The target was an Enterococcus protein containing an HNH endonuclease signature motif, possibly just one domain of it.

Target sequence: MRYNKDNIRYARFYASSQWKKLRRTKLADQPLCEECLRNGKITSATIVHHKTEVKEDWDKRLDYDTLESICQSCHNKEHKKVYNRKRL

Starting minibinder, 91 residues: NRKLRKIENDLILALRALGPSKNPAMRDLIFRAMLKRVLRELKKHGYDEAYREVKRYVEEARRKHKAGEIKTLRQMARVIRRLIRMIRRAM

This is the structural model for those sequences.
Amino acid sequence: MRYNKDNIRYARFYASSQWKKLRRTKLADQPLCEECLRNGKITSATIVHHKTEVKEDWDKRLDYDTLESICQSCHNKEHKKVYNRKRL
Amino acid sequence: NRKLRKIENDLILALRALGPSKNPAMRDLIFRAMLKRVLRELKKHGYDEAYREVKRYVEEARRKHKAGEIKTLRQMARVIRRLIRMIRRAM
Repeated sequence: MRYNKDNIRYARFYASSQWKKLRRTKLADQPLCEECLRNGKITSATIVHHKTEVKEDWDKRLDYDTLESICQSCHNKEHKKVYNRKRL
Repeated sequence: NRKLRKIENDLILALRALGPSKNPAMRDLIFRAMLKRVLRELKKHGYDEAYREVKRYVEEARRKHKAGEIKTLRQMARVIRRLIRMIRRAM
């Protein structure tokens, strides 16, 4: 991990009890993958992520409306899309 | 049977996801998606008797939903709970 004050800040946030409680609340409320739902599919969600990355807007890191429930497959596809764009 | 248990678990998950805080468009999406998935999975895995029974009920539920006769959380949840019972009886 690079020596970067911001990277430590984000790591501490995702380890915090505030985040863990918020994540648990979001998954209890929306247990379905929201990306799969937009495609007409029922898939269990296991990941909660911010629709707007925390590093882009730190003040909204605990804002419930920025959260999305997703499954591992959709999460992996998101990373694959970023990787493939770099290969243009 | 593992495939029927998976269908049951998906129905239970959809029932939880319908929660009172969901907006109407999201409820409709969850409801329609779950009705489609139950039929697809029963047909895919060869549960022919359960498929015919569930299909009659799902087609009725789709018609009522399109006609506005199923639109509240309570009405959608009632359909999902009925489907759960039908799946359990097929085990």

The site lay mostly between target Ala28 and Ser44, with Asp65 nearby. Its helical parts carried Asp29, Glu34, Leu37 and Arg38, and its loops carried Pro31, Leu32, Gly40 and Ile42. The binder faced it with its first two helices and the loop between them. Every structure and binding outcome here came from computation rather than experiment.

## Design 1: R37F

Binder Arg37, on helix 2, rested against target Ile42. Replacing it with phenylalanine was predicted to be advantageous, and this became the running best. The ring kept that contact, while binder Leu29 gained one with target Arg38. A nonpolar ring probably suited isoleucine better than a charged side chain did.

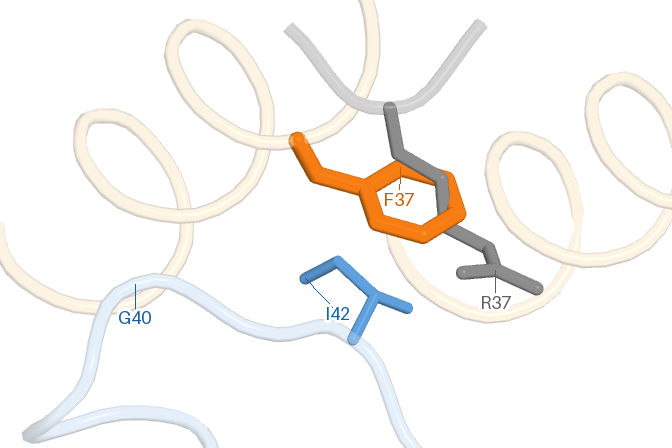
R37F beside target Gly40 and Ile42, with the old side chain gray, the new one orange and target residues blue. Only one of the repeated predictions is pictured each time, with dashes for its possible hydrogen bonds; the text follows the consensus of the predictions, so the two can differ.

## Design 2: L29I

Leu29, on binder helix 2, lay against target Leu37 and Arg38. With isoleucine there, computed binding went down sharply, and leucine was retained. The complex could not be modelled reliably. Isoleucine branches closer to the backbone, so shape may have mattered beyond hydrophobicity.

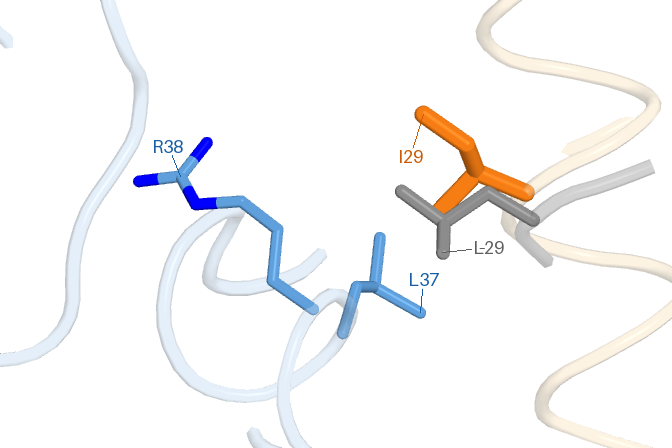
L29I with target Leu37 and Arg38.

## Design 3: M34A

Binder Met34, on helix 2, only grazed target Ile42. The alanine variant was expected to be a stronger binder and became the running best. Ala34 also grazed Ile42, but contacts shifted elsewhere: binder Asp10 reached Ile42, Met26 reached target Gln30, and Arg40 hydrogen-bonded to the backbone of target Asn39. Although other contacts were lost, removing bulk may have let the helices settle more favorably.

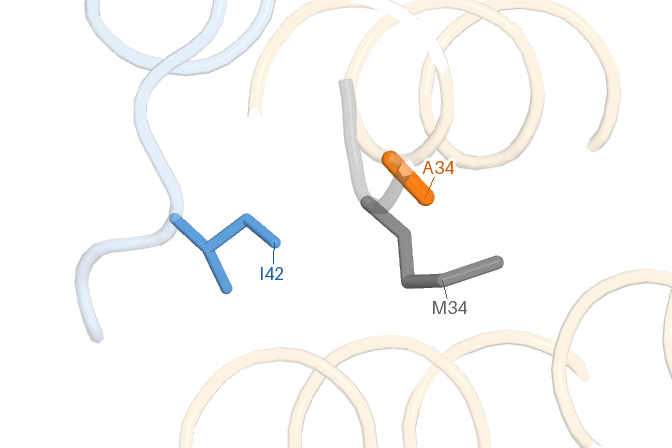
M34A near target Ile42.

## Design 4: N23K

Asn23, in the binder's loop, had no consistent target partner. Lysine left computed binding about level and was not kept. It only brushed target Asp65, perhaps too loosely for the opposite charges to help.

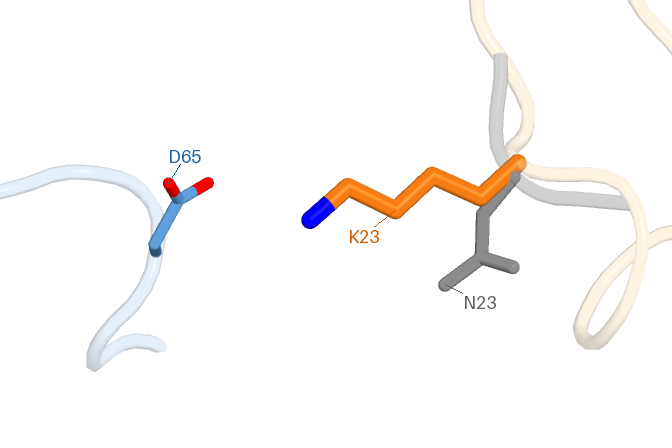
N23K near target Asp65, with the old binder overlaid on the new pose.

## Design 5: L29F

Binder Leu29, which contacted target Leu37 and Arg38, was replaced with phenylalanine. The result was far inferior by the score and was discarded. The ring reached both partners, but binder Met26 lost target Gln30 and Glu34, and binder Ala33 lost Leu37. As with isoleucine, a different hydrophobic shape seemed to fit poorly.

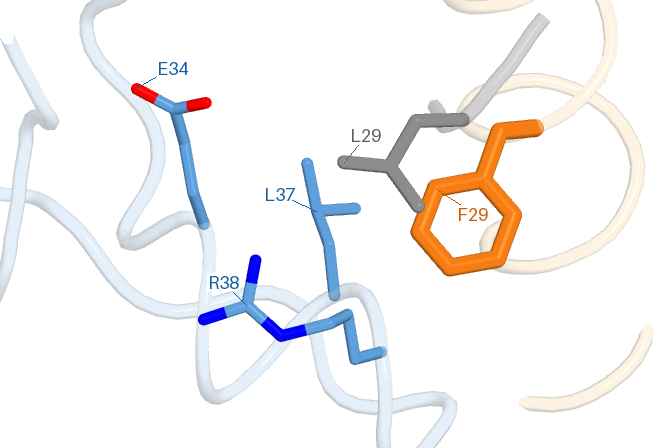
L29F with target Glu34, Leu37 and Arg38.

## Design 6: M26K

Met26, early in binder helix 2, lay across target Gln30 and Glu34. Lysine was predicted to be severely damaging, so methionine stayed. The new side chain formed a salt bridge with Glu34 but approached the target's own Lys26. Repulsion, along with the cost of shielding a charge from water, may have outweighed the bridge.

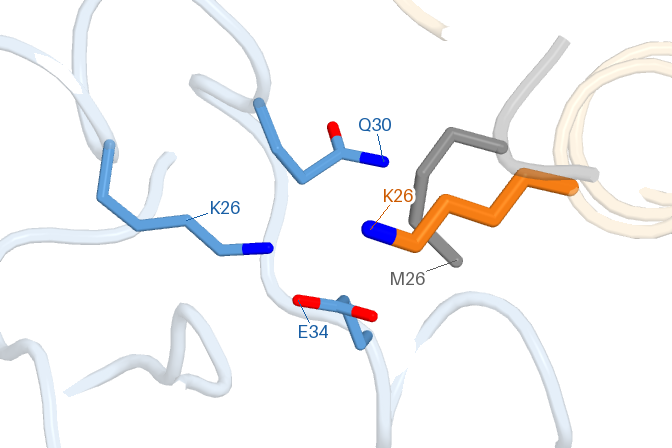
M26K with target Lys26, Gln30 and Glu34.

## Design 7: A14I and I30M

Binder Ala14, on helix 1, touched target Ile42, and Ile30, on helix 2, touched target Leu37. The two replacements were predicted to be tolerated, leaving the running best unchanged. Ile14 added a contact with target Leu32, whereas Met30 only skimmed target Gln30, Leu32 and Leu37. A gain may have offset a loss, but neither replacement was tried alone.

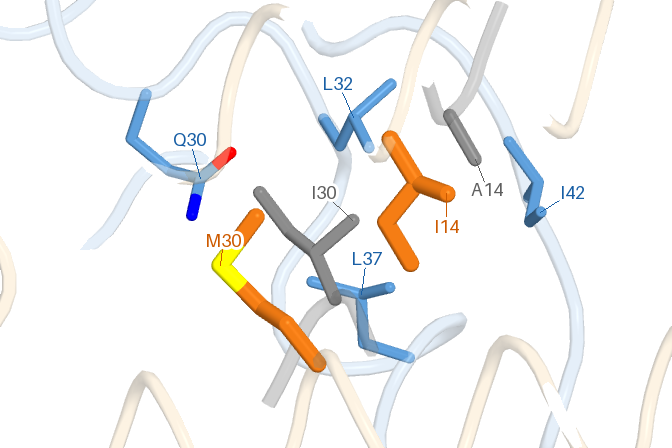
A14I and I30M with target Gln30, Leu32, Leu37 and Ile42.

## Design 8: S21T and K36R

The binder's loop residue Ser21 lightly touched target Asp29, while Lys36, on helix 2, lay over target Gly40. Computed binding held steady, and neither replacement was kept. Thr21 hydrogen-bonded to the Asp29 backbone, and Arg36 bonded to the backbone of target Arg38 while covering Asn39 and Gly40. These hydrogen bonds may merely have replaced bonds to water.

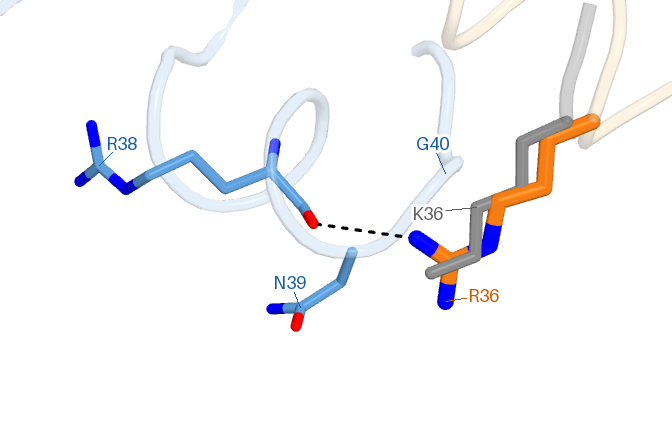
K36R with target Arg38, Asn39 and Gly40.

## Design 9: D10S

Asp10, on binder helix 1, leaned on target Ile42. The serine variant was about equal by the score and was not adopted. It preserved the contact, suggesting that a negative charge was unnecessary here.

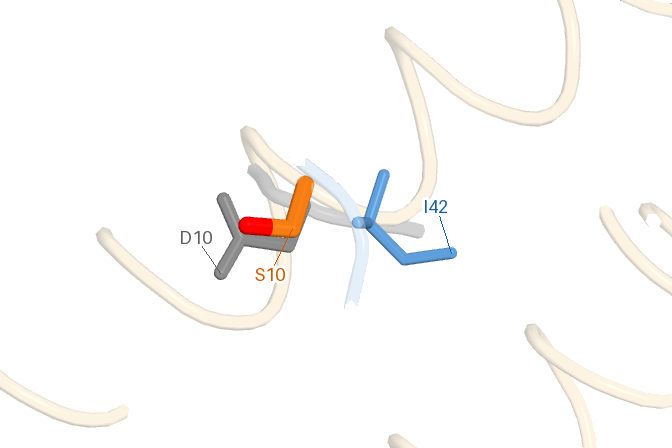
D10S beside target Ile42.

## Design 10: D10E

The same binder aspartate, against target Ile42, was lengthened to glutamate. Computed binding went down, so Asp10 remained. Glu10 still touched Ile42, and the contacts did not explain the drop. Given the serine result, this position may have favored short side chains.

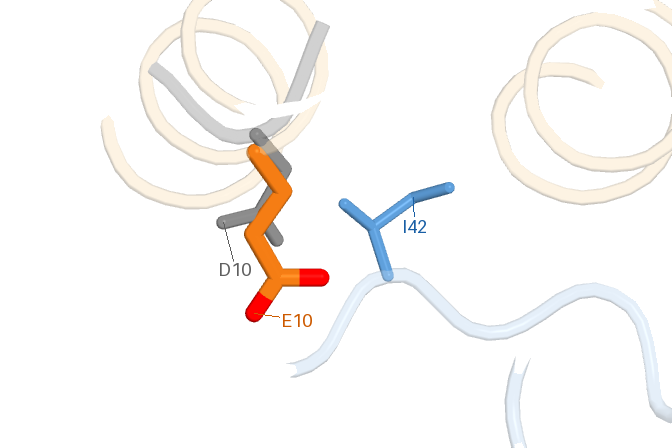
D10E beside target Ile42.

## Design 11: L13P

Binder Leu13, on helix 1, made glancing contacts with target Leu32, Ile42 and Ser44. The proline variant was expected to be a weaker binder and was dropped. Pro13 grazed only Leu32 and Ile42, and binder Asp10 lost its Ile42 contact. Proline lacks the backbone hydrogen-bond donor that a helix uses and probably distorted this one.

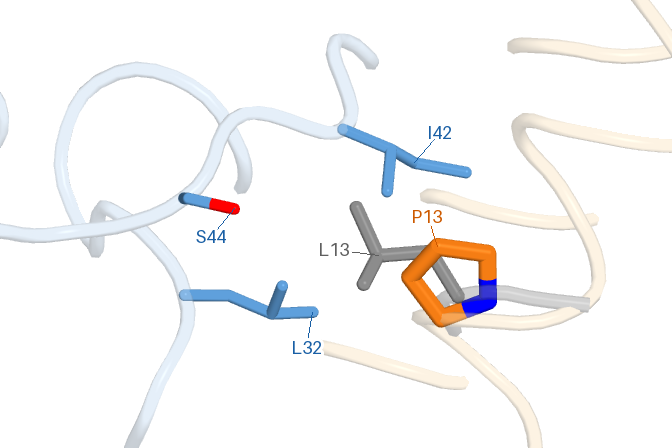
L13P with target Leu32, Ile42 and Ser44.

## Design 12: A33Y

Ala33, on binder helix 2, sat against target Leu37. Tyrosine sent computed binding steeply down, and alanine stayed. No dependable bound arrangement emerged. The likeliest reading was that a large ring could not fit the space occupied by a methyl group.

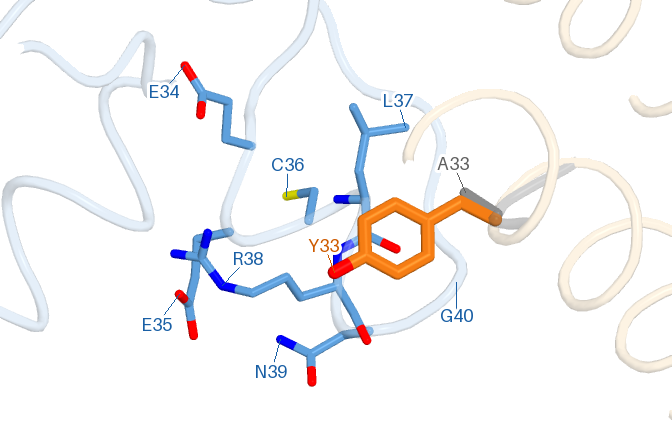
A33Y overlaid on the earlier design's pose, with target residues Glu34 through Gly40.

## Design 13: F37Y and R40A

On binder helix 2, Phe37 contacted target Ile42, and Arg40 hydrogen-bonded to the backbone of target Asn39 and Gly40. Replacing both was predicted to be neutral, and the running best stood. Tyr37 kept the Ile42 contact, while Ala40 had no lasting partner. Either ring apparently served, and the arginine's hydrogen bonds looked dispensable, though opposing effects could have cancelled.

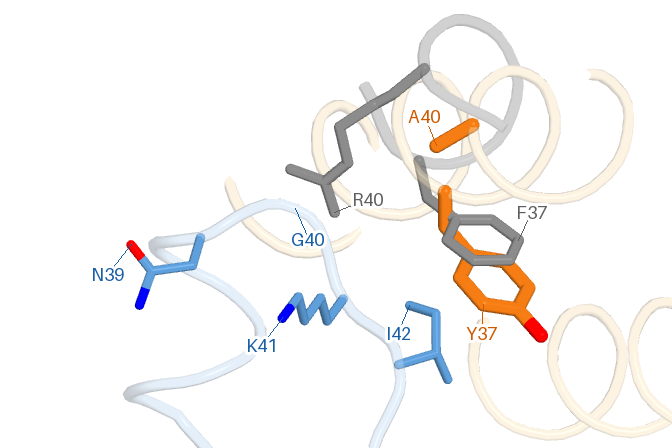
F37Y and R40A with target Asn39, Gly40, Lys41 and Ile42.

## Design 14: S21A and N23K

In the binder's loop, Ser21 brushed target Asp29, and Asn23 lacked a regular contact. The double replacement was superior by the score and became the running best. Ala21 still only brushed Asp29, but Lys23 formed a salt bridge with target Asp65. Because N23K alone had changed little, alanine may have helped the loop position the lysine, or may have contributed independently. S21A was never tried alone.

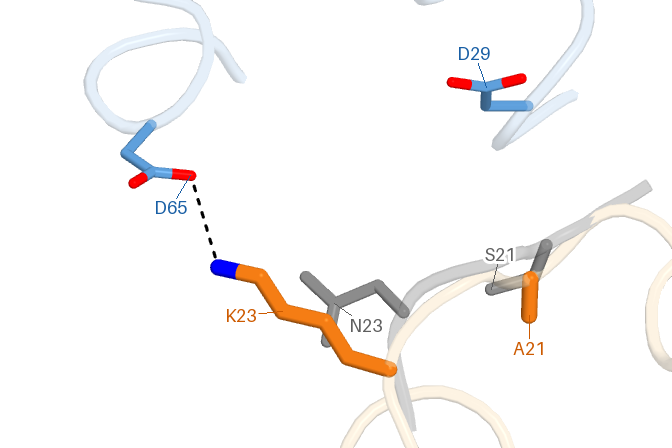
S21A and N23K with target Asp29 and Asp65.

## Design 15: L13R

Binder Leu13, still skimming target Leu32, Ile42 and Ser44, was replaced with arginine. This was predicted to be tolerated but was not carried forward. Arg13 settled against Leu32, and binder Lys22 formed a salt bridge with target Asp29. Arginine suits helices, which supported the idea that proline's problem had been the backbone.

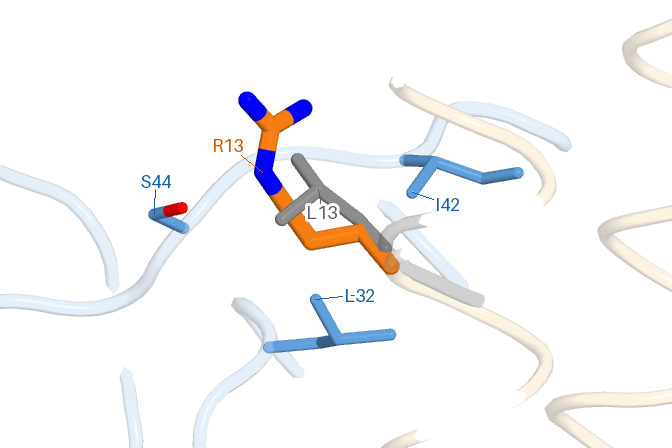
L13R with target Leu32, Ile42 and Ser44.

## Design 16: K22H

Lys22, in the binder's loop, lay against target Asp29. Histidine gave what was expected to be a much weaker binder, so lysine stayed. His22 still touched Asp29, leaving no clear explanation in the contacts. A shorter, mostly uncharged side chain may have sacrificed attraction to the aspartate.

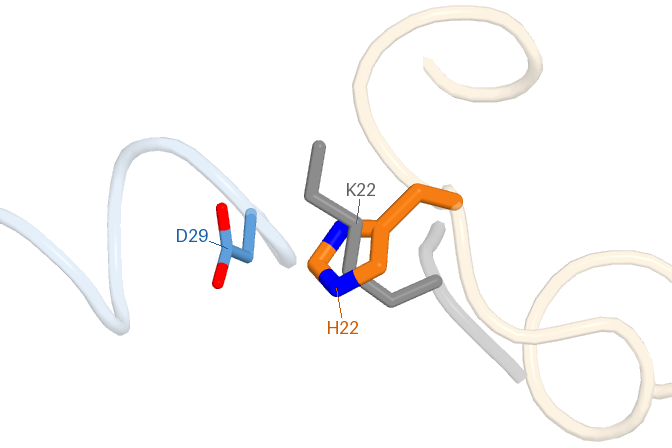
K22H beside target Asp29.

## Design 17: R40Y

Binder Arg40 donated hydrogen bonds to the backbone of target Asn39 and Gly40. With tyrosine, computed binding hardly moved, and the running best was unchanged. Tyr40 made no persistent target contact, again suggesting that those bonds added little.

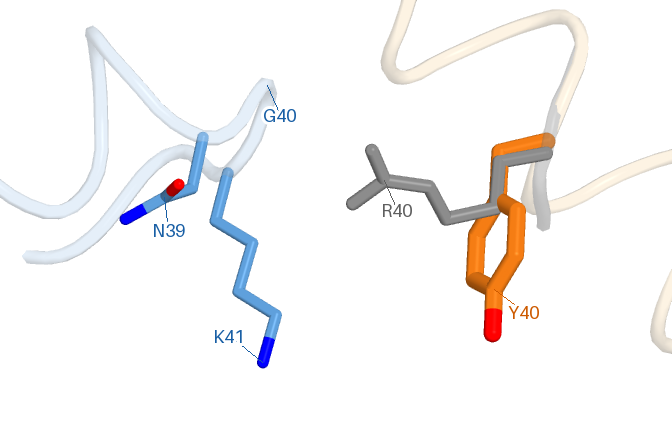
R40Y with target Asn39, Gly40 and Lys41.

## Design 18: K22Y and M26Y

Binder Lys22 touched target Asp29, and binder Met26 touched target Gln30 and Glu34. Tyrosine at both positions was predicted to be damaging and was not kept. Tyr22 stayed against Asp29, while Tyr26 hydrogen-bonded to target Lys26 and contacted Asp29 and Gln30, leaving Glu34. Lost charge or added bulk could have been responsible, but the two replacements could not be separated.

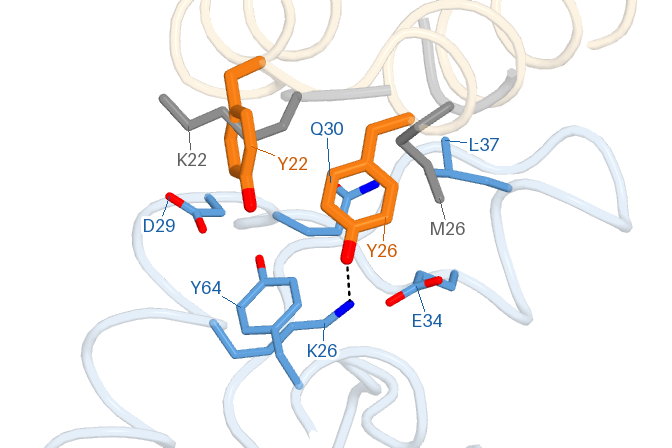
K22Y and M26Y with target Lys26, Asp29, Gln30, Glu34, Leu37 and Tyr64.

## What the predictions favored

Design 14 was the overall best, carrying S21A, N23K, M34A and R37F. It was far superior to the start by the score, and its interface was modelled with confidence.

Final sequence: NRKLRKIENDLILALRALGPAKKPAMRDLIFRAALKFVLRELKKHGYDEAYREVKRYVEEARRKHKAGEIKTLRQMARVIRRLIRMIRRAM

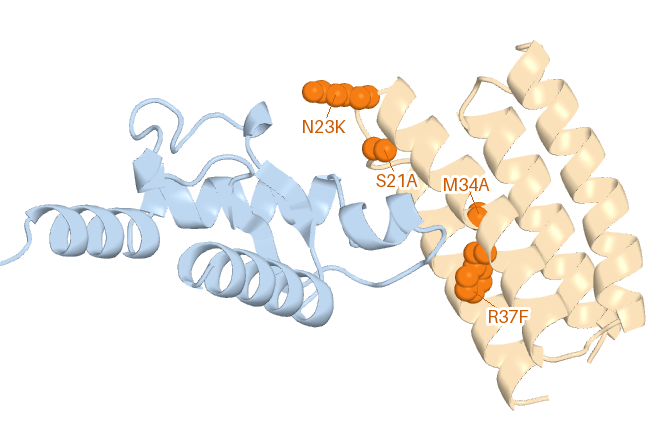
The whole final complex, with the target pale blue, the binder pale orange and side chains that differ from the start as orange spheres.

The predictions favored a closely fitted, nonpolar face on binder helix 2: methionine at 26 against target Gln30 and Glu34, leucine at 29 against target Leu37 and Arg38, small alanines at 33 and 34, and an aromatic ring at 37 against target Ile42. In the binder's loop, they favored lysine at 22 beside target Asp29, and lysine at 23 reaching target Asp65, together with alanine at 21.

Binder positions 10, 13 and 40 were more permissive, although glutamate at 10 and proline at 13 were disfavored. The predictions weighed most heavily against isoleucine or phenylalanine at 29, a bulky ring at 33, lysine at 26 and histidine at 22. Overall, they appeared to reward matching shape and well-placed positive charge more than additional hydrogen bonds.